# Mutating a minibinder against a helix-turn-helix protein

The target was a DNA-binding helix-turn-helix protein from Coriobacteriia.

Target sequence: MKLAIQQMRKKMRISQTEFAERIGVSLRTVGSWERGESVPSAEQIWNCAVVLGCSPNEILCWDDERPHEDSGEHLTSEEREIVGCYRESTFERKKSLMQTARDSADMSKEMAKRSVSATKKLKVI

Starting minibinder: SITEEEKGLSPAERRALRARKRRTRYRLLTELIAWMRERIETGKMTSPEALEKFAEPLEEAAYLKRKMQ

Folding the sequences together gives this model.
């Protein structure tokens, strides 16, 4: 799994060699992270965030699209993707997507009657 | 949008790949939070501001936990 280390490092215009020196790891280790061959430890993620001047979330979050502050709901990354796909869809495809979403919700409510999860969502507001 | 890793994958395979990435991200995030908490509690990290800087990581971890249910 590749983290956003290479992207953030290049954005800061720091060489792999300089980055490795500042973190306190080998050049091979940085290369391994950037190729997705290994993942850094918790301490190494913290050190990467410090050197790159970013939050650990920016390193750990692969999806570059973020929820808007005014969304009003806690959208998952998967839900954000659905919204993105919808926005990019043609008018006819948008209609099809909406119908599929409605059908799925209706079927899920029927199947989830034991869990009461649908009732909980209706109460949130 | 479709990433390079997702090219040639079925919709089901893309969902599975994204789910695996989400689980890995959640694990790394919780390990980071635990590491920071331990260091502050043992006096090895003396800046409470470090926890405040990571308020977003705590919220993201809670968000991902709900998504994985």
């Amino acid at each position: 799994m590749k983290l956003a280390i290479q992207q953030m490092r290049k954005k800061m215009r720091i060489s792999q060699t300089e980055f490795a020196e500042r973190i306190g790891v080998s050049l091979r280790t940085v290369g391994s992270w950037e190729r997705g061959e290994s993942v850094p430890s918790a301490e190494q993620i913290w050190n990467c965030a410090v050197v790159l001047g970013c939050s650990p979330n920016e390193i750990l979050c692969w999806d570059d699209e973020r929820p808007h502050e005014d969304s009003g709901e806690h959208l998952t990354s998967e839900e954000r993707e659905i919204v993105g796909c919808y926005r990019e869809s043609t008018f006819e495809r948008k209609k099809s997507l909406m119908q599929t979403a409605r059908d799925s919700a209706d079927m899920s409510k029927e199947m989830a009657k034991r869990s009461v999860s649908a009732t909980k969502k209706l109460k949130v507001i | 949008s479709i990433t390079e890793e997702e090219k040639g994958l079925s919709p089901a395979e893309r969902r599975a790949l994204r789910a695996r990435k989400r689980r890995t991200r959640y694990r790394l995030l919780t390990e980071l939070i635990a590491w920071m908490r331990e260091r502050i509690e043992t006096g090895k990290m003396t800046s409470p501001e470090a926890l405040e800087k990571f308020a977003e990581p705590l919220e993201e971890a809670a968000y991902l936990k709900r998504k994985m249910q």

All structures and binding outcomes here were computed, and none was measured in an experiment.

## K21E and L32Q

Relative to the starting design, K21E with L32Q was predicted to bind far worse. On the binder's first helix, Lys21 had rested against target Met1, and Leu32 against target Ala42 and Pro56. The variant could not be placed reliably. A polar glutamine plausibly suited that nonpolar patch poorly, though either mutation could have contributed.

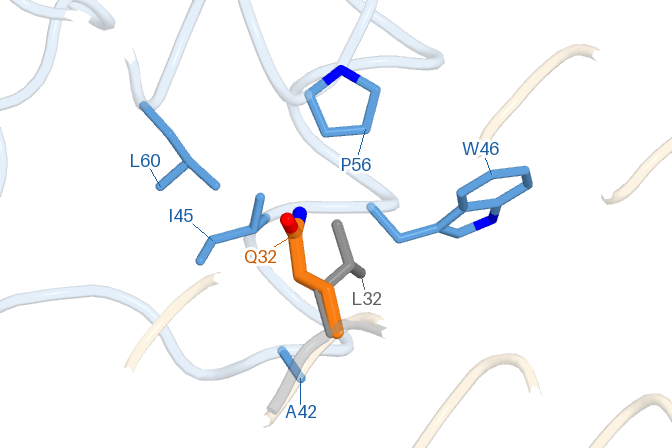
L32Q overlaid on the earlier pose, with the old side chain gray, the new one orange, and target residues including Ala42 and Pro56 blue. Here and below, any dashes link polar atoms that lie close in one sampled model; the text counts only contacts that most of the models share.

## K21D and R25K

Introduced together, K21D and R25K left predicted affinity about the same. Asp21 kept the contact with target Met1. Arg25 had hydrogen-bonded to the target's Leu60 backbone; in a shifted pose, Lys25 bonded to its Cys61 backbone and formed a salt bridge with its Asp64, apparently an even trade.

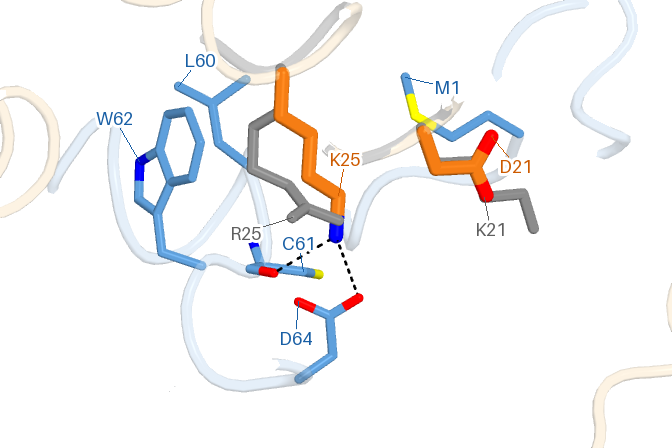
R25K and K21D overlaid in the new pose, near target Met1, Leu60, Cys61 and Asp64.

## M36Q and Y63M

After M36Q and Y63M, the binder was expected to bind more loosely. Met36 had leaned on target Trp46, while Tyr63 only grazed target His74. The pose shifted, and neither replacement held a steady contact. Losing methionine's nonpolar fit against the tryptophan seemed the likelier cost.

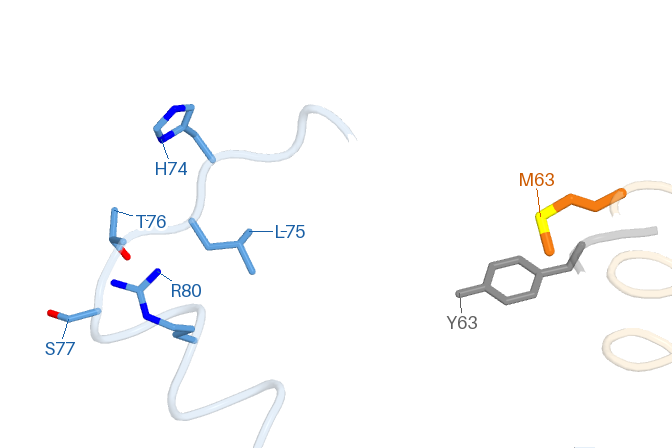
Y63M near target His74, Leu75 and Arg80.

## L32D and F54S

The computed verdict on L32D with F54S was strongly destabilizing for binding. Leu32 had met target Ala42 and Pro56, and Phe54 had met target Trp46. No dependable pose emerged. Burying a charged aspartate and giving up an aromatic ring could both have been costly.

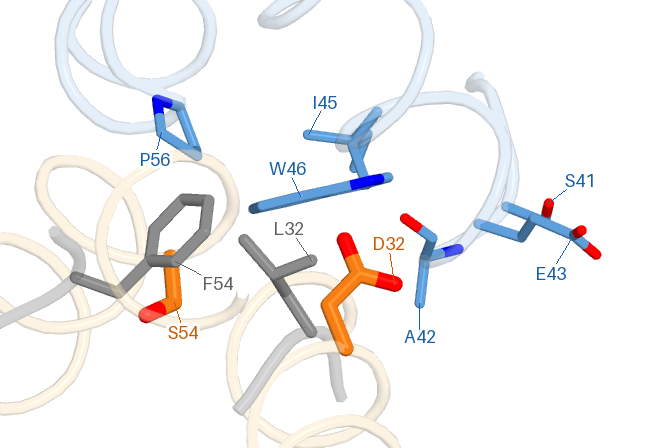
L32D and F54S overlaid on the earlier pose, near target Ala42, Trp46 and Pro56.

## R25W and L29F

For the R25W and L29F design, expected binding was weaker than that of the current lead, still the starting sequence. Both original residues had touched target Leu60, with Arg25 hydrogen-bonding to its backbone. Two bulky rings may have crowded this spot, but the variant's placement was too uncertain to tell.

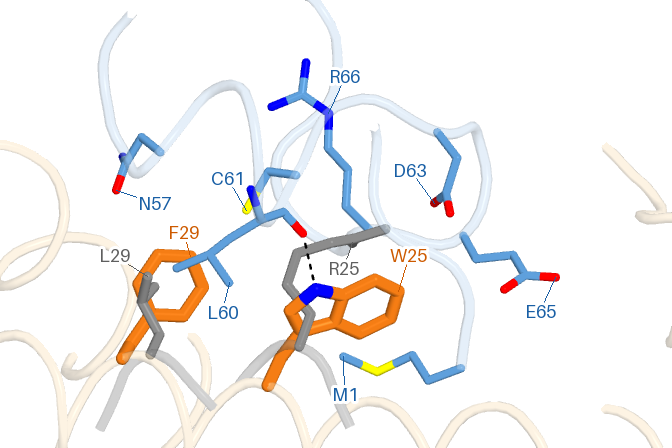
R25W and L29F near target Met1, Leu60 and Cys61.

## R18Q and E56D

Compared with the current lead, R18Q with E56D was predicted to bind about the same. Binder position 18 had no steady partner before or after. In a shifted pose, Asp56 kept the backbone hydrogen bond to target Asn57 and added a salt bridge to target Arg87, with no evident net benefit.

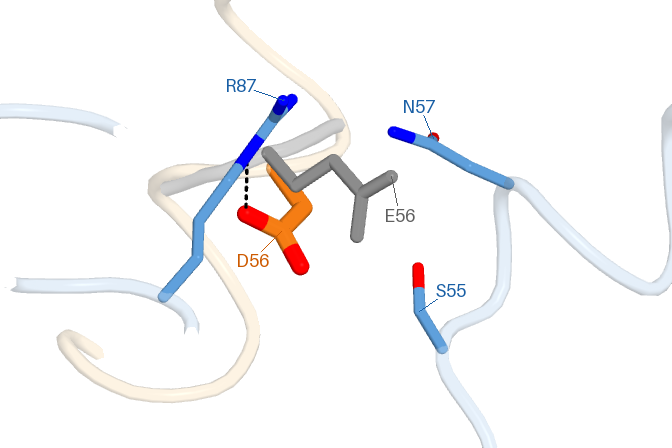
E56D overlaid in the new pose, near target Ser55, Asn57 and Arg87.

## F54Y and E60F

Placed in the second helix, F54Y and E60F improved predicted affinity, and this design became the current lead. Glu60 had touched target Cys61, whereas Phe60 spread across target Asn57, Leu60, Cys61, Trp62 and Glu65 as the pose shifted. Tyr54 lost its predecessor's contact with target Trp46, so the broader packing of Phe60 was the likelier source of the gain, though it was not tested alone.

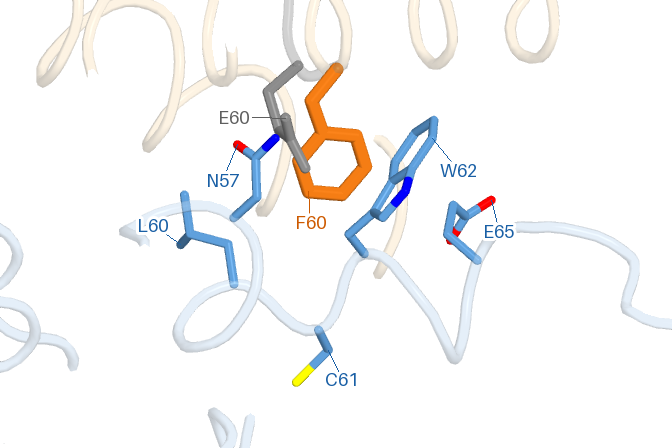
E60F among target Asn57, Leu60, Cys61, Trp62 and Glu65.

## P57V and F60Q

After P57V and F60Q, modeled binding was tighter, and both were carried forward. Val57 touched target Pro56, as proline had. Gln60 stayed against target Asn57 and Cys61, reached Pro67 and hydrogen-bonded to the target's Glu65 backbone. That bond may have helped, as may removing a proline from the binder's helix.

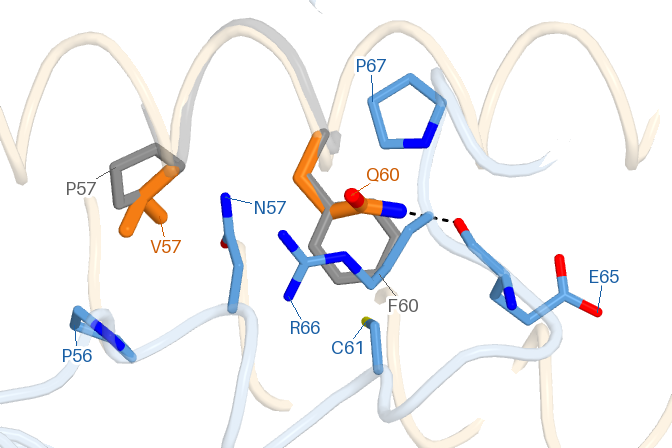
F60Q and P57V overlaid in the new pose, near target Pro56, Asn57, Cys61 and Glu65.

## K53A and L58Q

The prediction for K53A with L58Q came out as stabilizing for binding, and both joined the current lead. Lys53 had contacted target Trp46 and Pro56, while Ala53 kept only Trp46. Binder position 58 made no steady contact either way. The contacts did not explain the gain, although alanine generally favors helices.

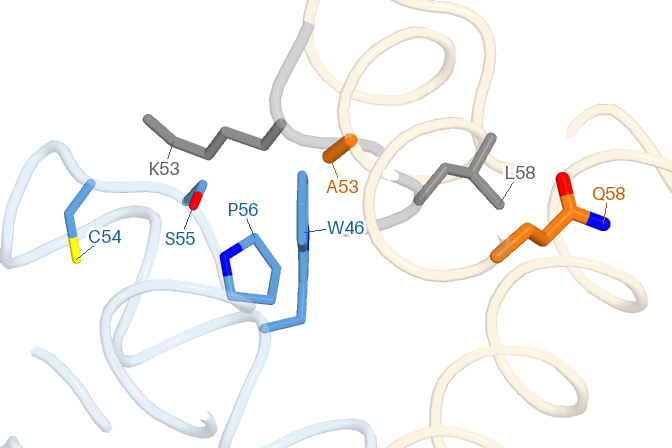
K53A and L58Q with target Trp46, Ser55 and Pro56.

## Q60M and K67R

For the Q60M and K67R design, expected binding was on par with the current lead's, and neither mutation was kept. Met60 retained target Asn57 but lost Cys61. Arg67 preserved lysine's salt bridge to target Glu65, suggesting that either positive side chain could serve.

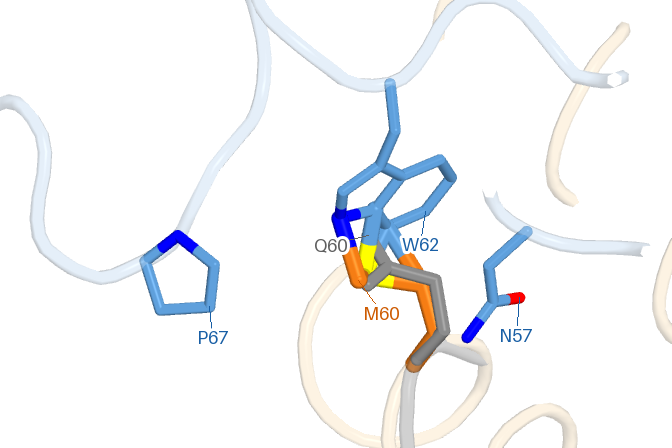
Q60M overlaid in the new pose, near target Asn57, Trp62 and Pro67.

## R18H and W35Q

Relative to the current lead, R18H with W35Q was predicted to bind far worse. Trp35 had covered target Ala42, Glu43 and Trp46; in a shifted pose, Gln35 merely brushed the first two. Binder position 18 went from skimming target Asp64 to resting on Glu65. Losing the broad indole ring was probably the larger problem.

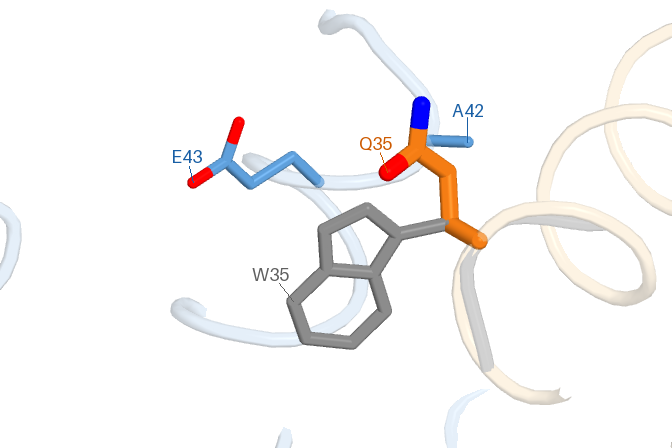
W35Q overlaid in the new pose, beside target Ala42 and Glu43.

## T3H and R66K

Introduced into the binder, T3H and R66K roughly conserved predicted affinity and were not carried forward. Neither position 3, in a loop, nor position 66, on the second helix, steadily engaged the target before or after.

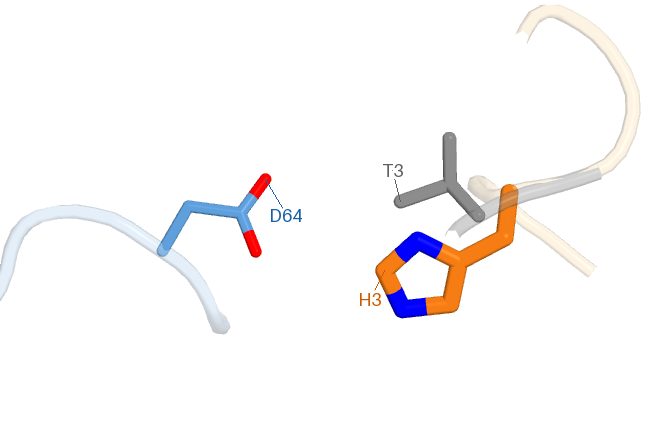
T3H overlaid in the new pose, with target Asp64.

## W35F and V57S

After W35F and V57S, the binder was predicted to hold on more loosely. Phe35 kept target Glu43 and Trp46 but lost Ala42, as did the binder's Leu32. Ser57 traded valine's contact with target Pro56 for hydrogen bonds to target Asn57. These bonds apparently did not make up for the lost nonpolar packing.

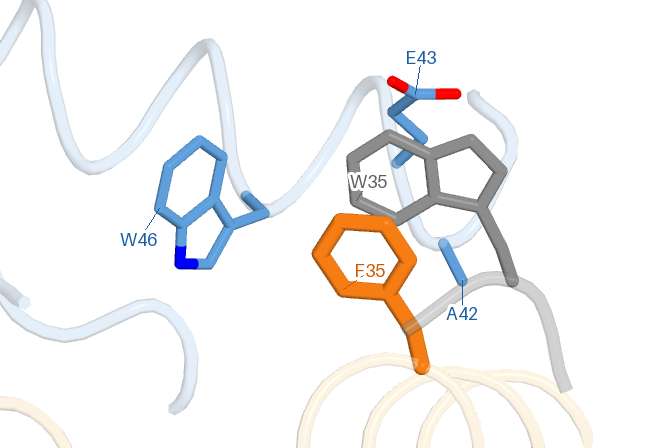
W35F beside target Ala42, Glu43 and Trp46.

## A50E and Q60D

The computed verdict on A50E with Q60D was destabilizing for binding. Glu50 still touched target Trp46. Asp60 lost target Cys61 but gained a hydrogen bond to the target's Asn57 and a salt bridge with its Arg66. The cost of partly shielding two new charges from water may have outweighed those gains.

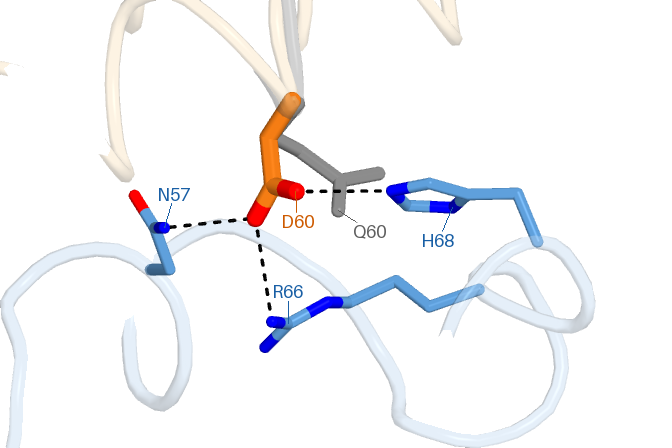
Q60D overlaid in the new pose, near target Asn57, Arg66 and His68.

## L32F and Q60Y

For the L32F and Q60Y design, expected binding was weaker than the current lead's. Phe32 added target Ile45, Trp46 and Leu60 to leucine's partners, while Tyr60 kept target Cys61 but lost Asn57. The binder's Lys21, Arg25 and Ala53 also lost contacts, so the larger rings may have disturbed the surrounding fit.

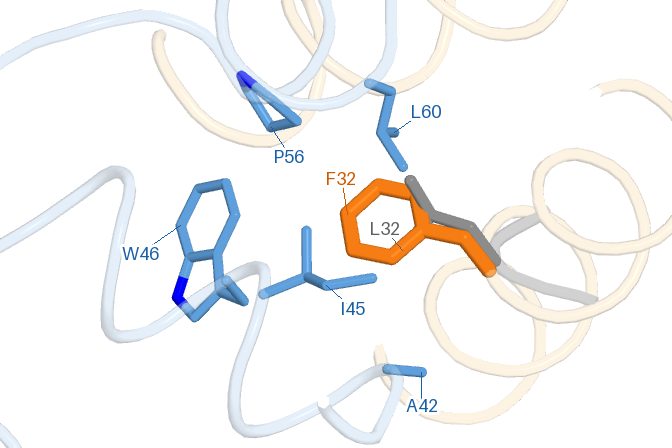
L32F overlaid in the new pose, among target Ala42, Ile45, Trp46, Pro56 and Leu60.

## W35K and E49A

Against the current lead, W35K with E49A was predicted to bind far worse. Lys35 reached target Glu43 but gave up Ala42 and Trp46, and binder position 49 had no steady partner in either form. This again suggested that position 35 needed a broad ring, even beside an acidic target residue.

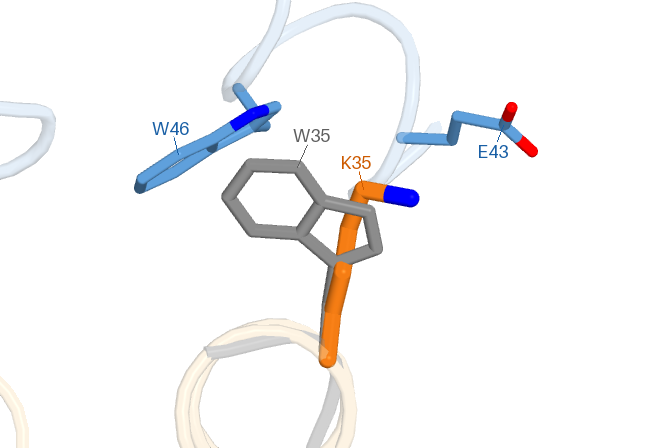
W35K overlaid in the new pose, beside target Glu43 and Trp46.

## K21F and L29N

After K21F and L29N, modeled binding was looser. Phe21 maintained the contact with target Met1. Leu29 had nestled against target Leu60, but Asn29 only grazed it and target Asn57. A small polar amide was probably a poor partner for that leucine.

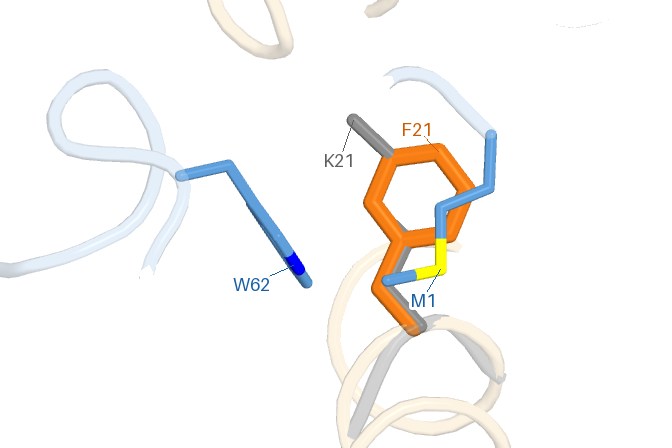
K21F overlaid in the new pose, near target Met1 and Trp62.

## K53A, F54Y, P57V, L58Q and E60Q together

The best design overall carried these five mutations and was predicted to bind far better than the start, with a confidently modeled interface.

Final sequence: SITEEEKGLSPAERRALRARKRRTRYRLLTELIAWMRERIETGKMTSPEALEAYAEVQEQAAYLKRKMQ

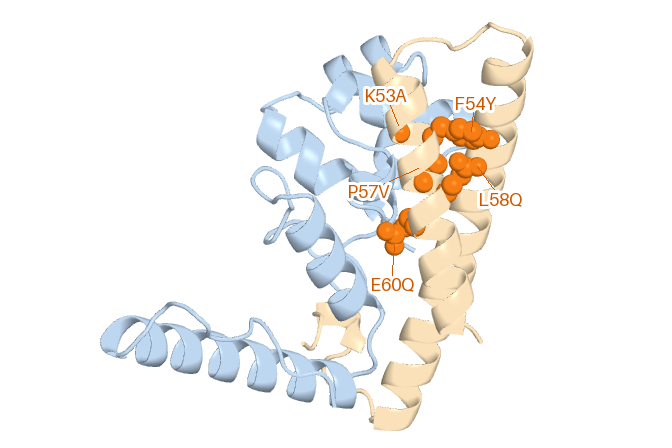
The final complex, with the target pale blue, the binder pale orange and the mutated side chains as orange spheres.

## What this target wants from a binder

The predictions favored a nonpolar face on the binder's first helix: Leu28 and Leu29 against target Leu60, Leu32 against target Ala42 and Pro56, and Trp35 across target Ala42, Glu43 and Trp46. The binder's Met36, Met45, Ala50 and Ala53 gathered around that same tryptophan, and its Val57 met target Pro56.

Around this core, they favored a positive side chain at binder position 25 bonding to the target's backbone, another at 67 facing target Glu65, and a backbone hydrogen bond from position 56 to target Asn57. Binder position 60 fared best in designs with an uncharged, flexible glutamine or methionine.

Mutations always came in pairs, so individual effects remain inferences. Still, the predictions argued against replacing the binder's Trp35, putting polar or aromatic residues at 29 or 32, or making 36, 50 or 57 polar. Extra salt bridges and bulk did not reliably help, and the leading designs all kept the first helix's leucines and tryptophan.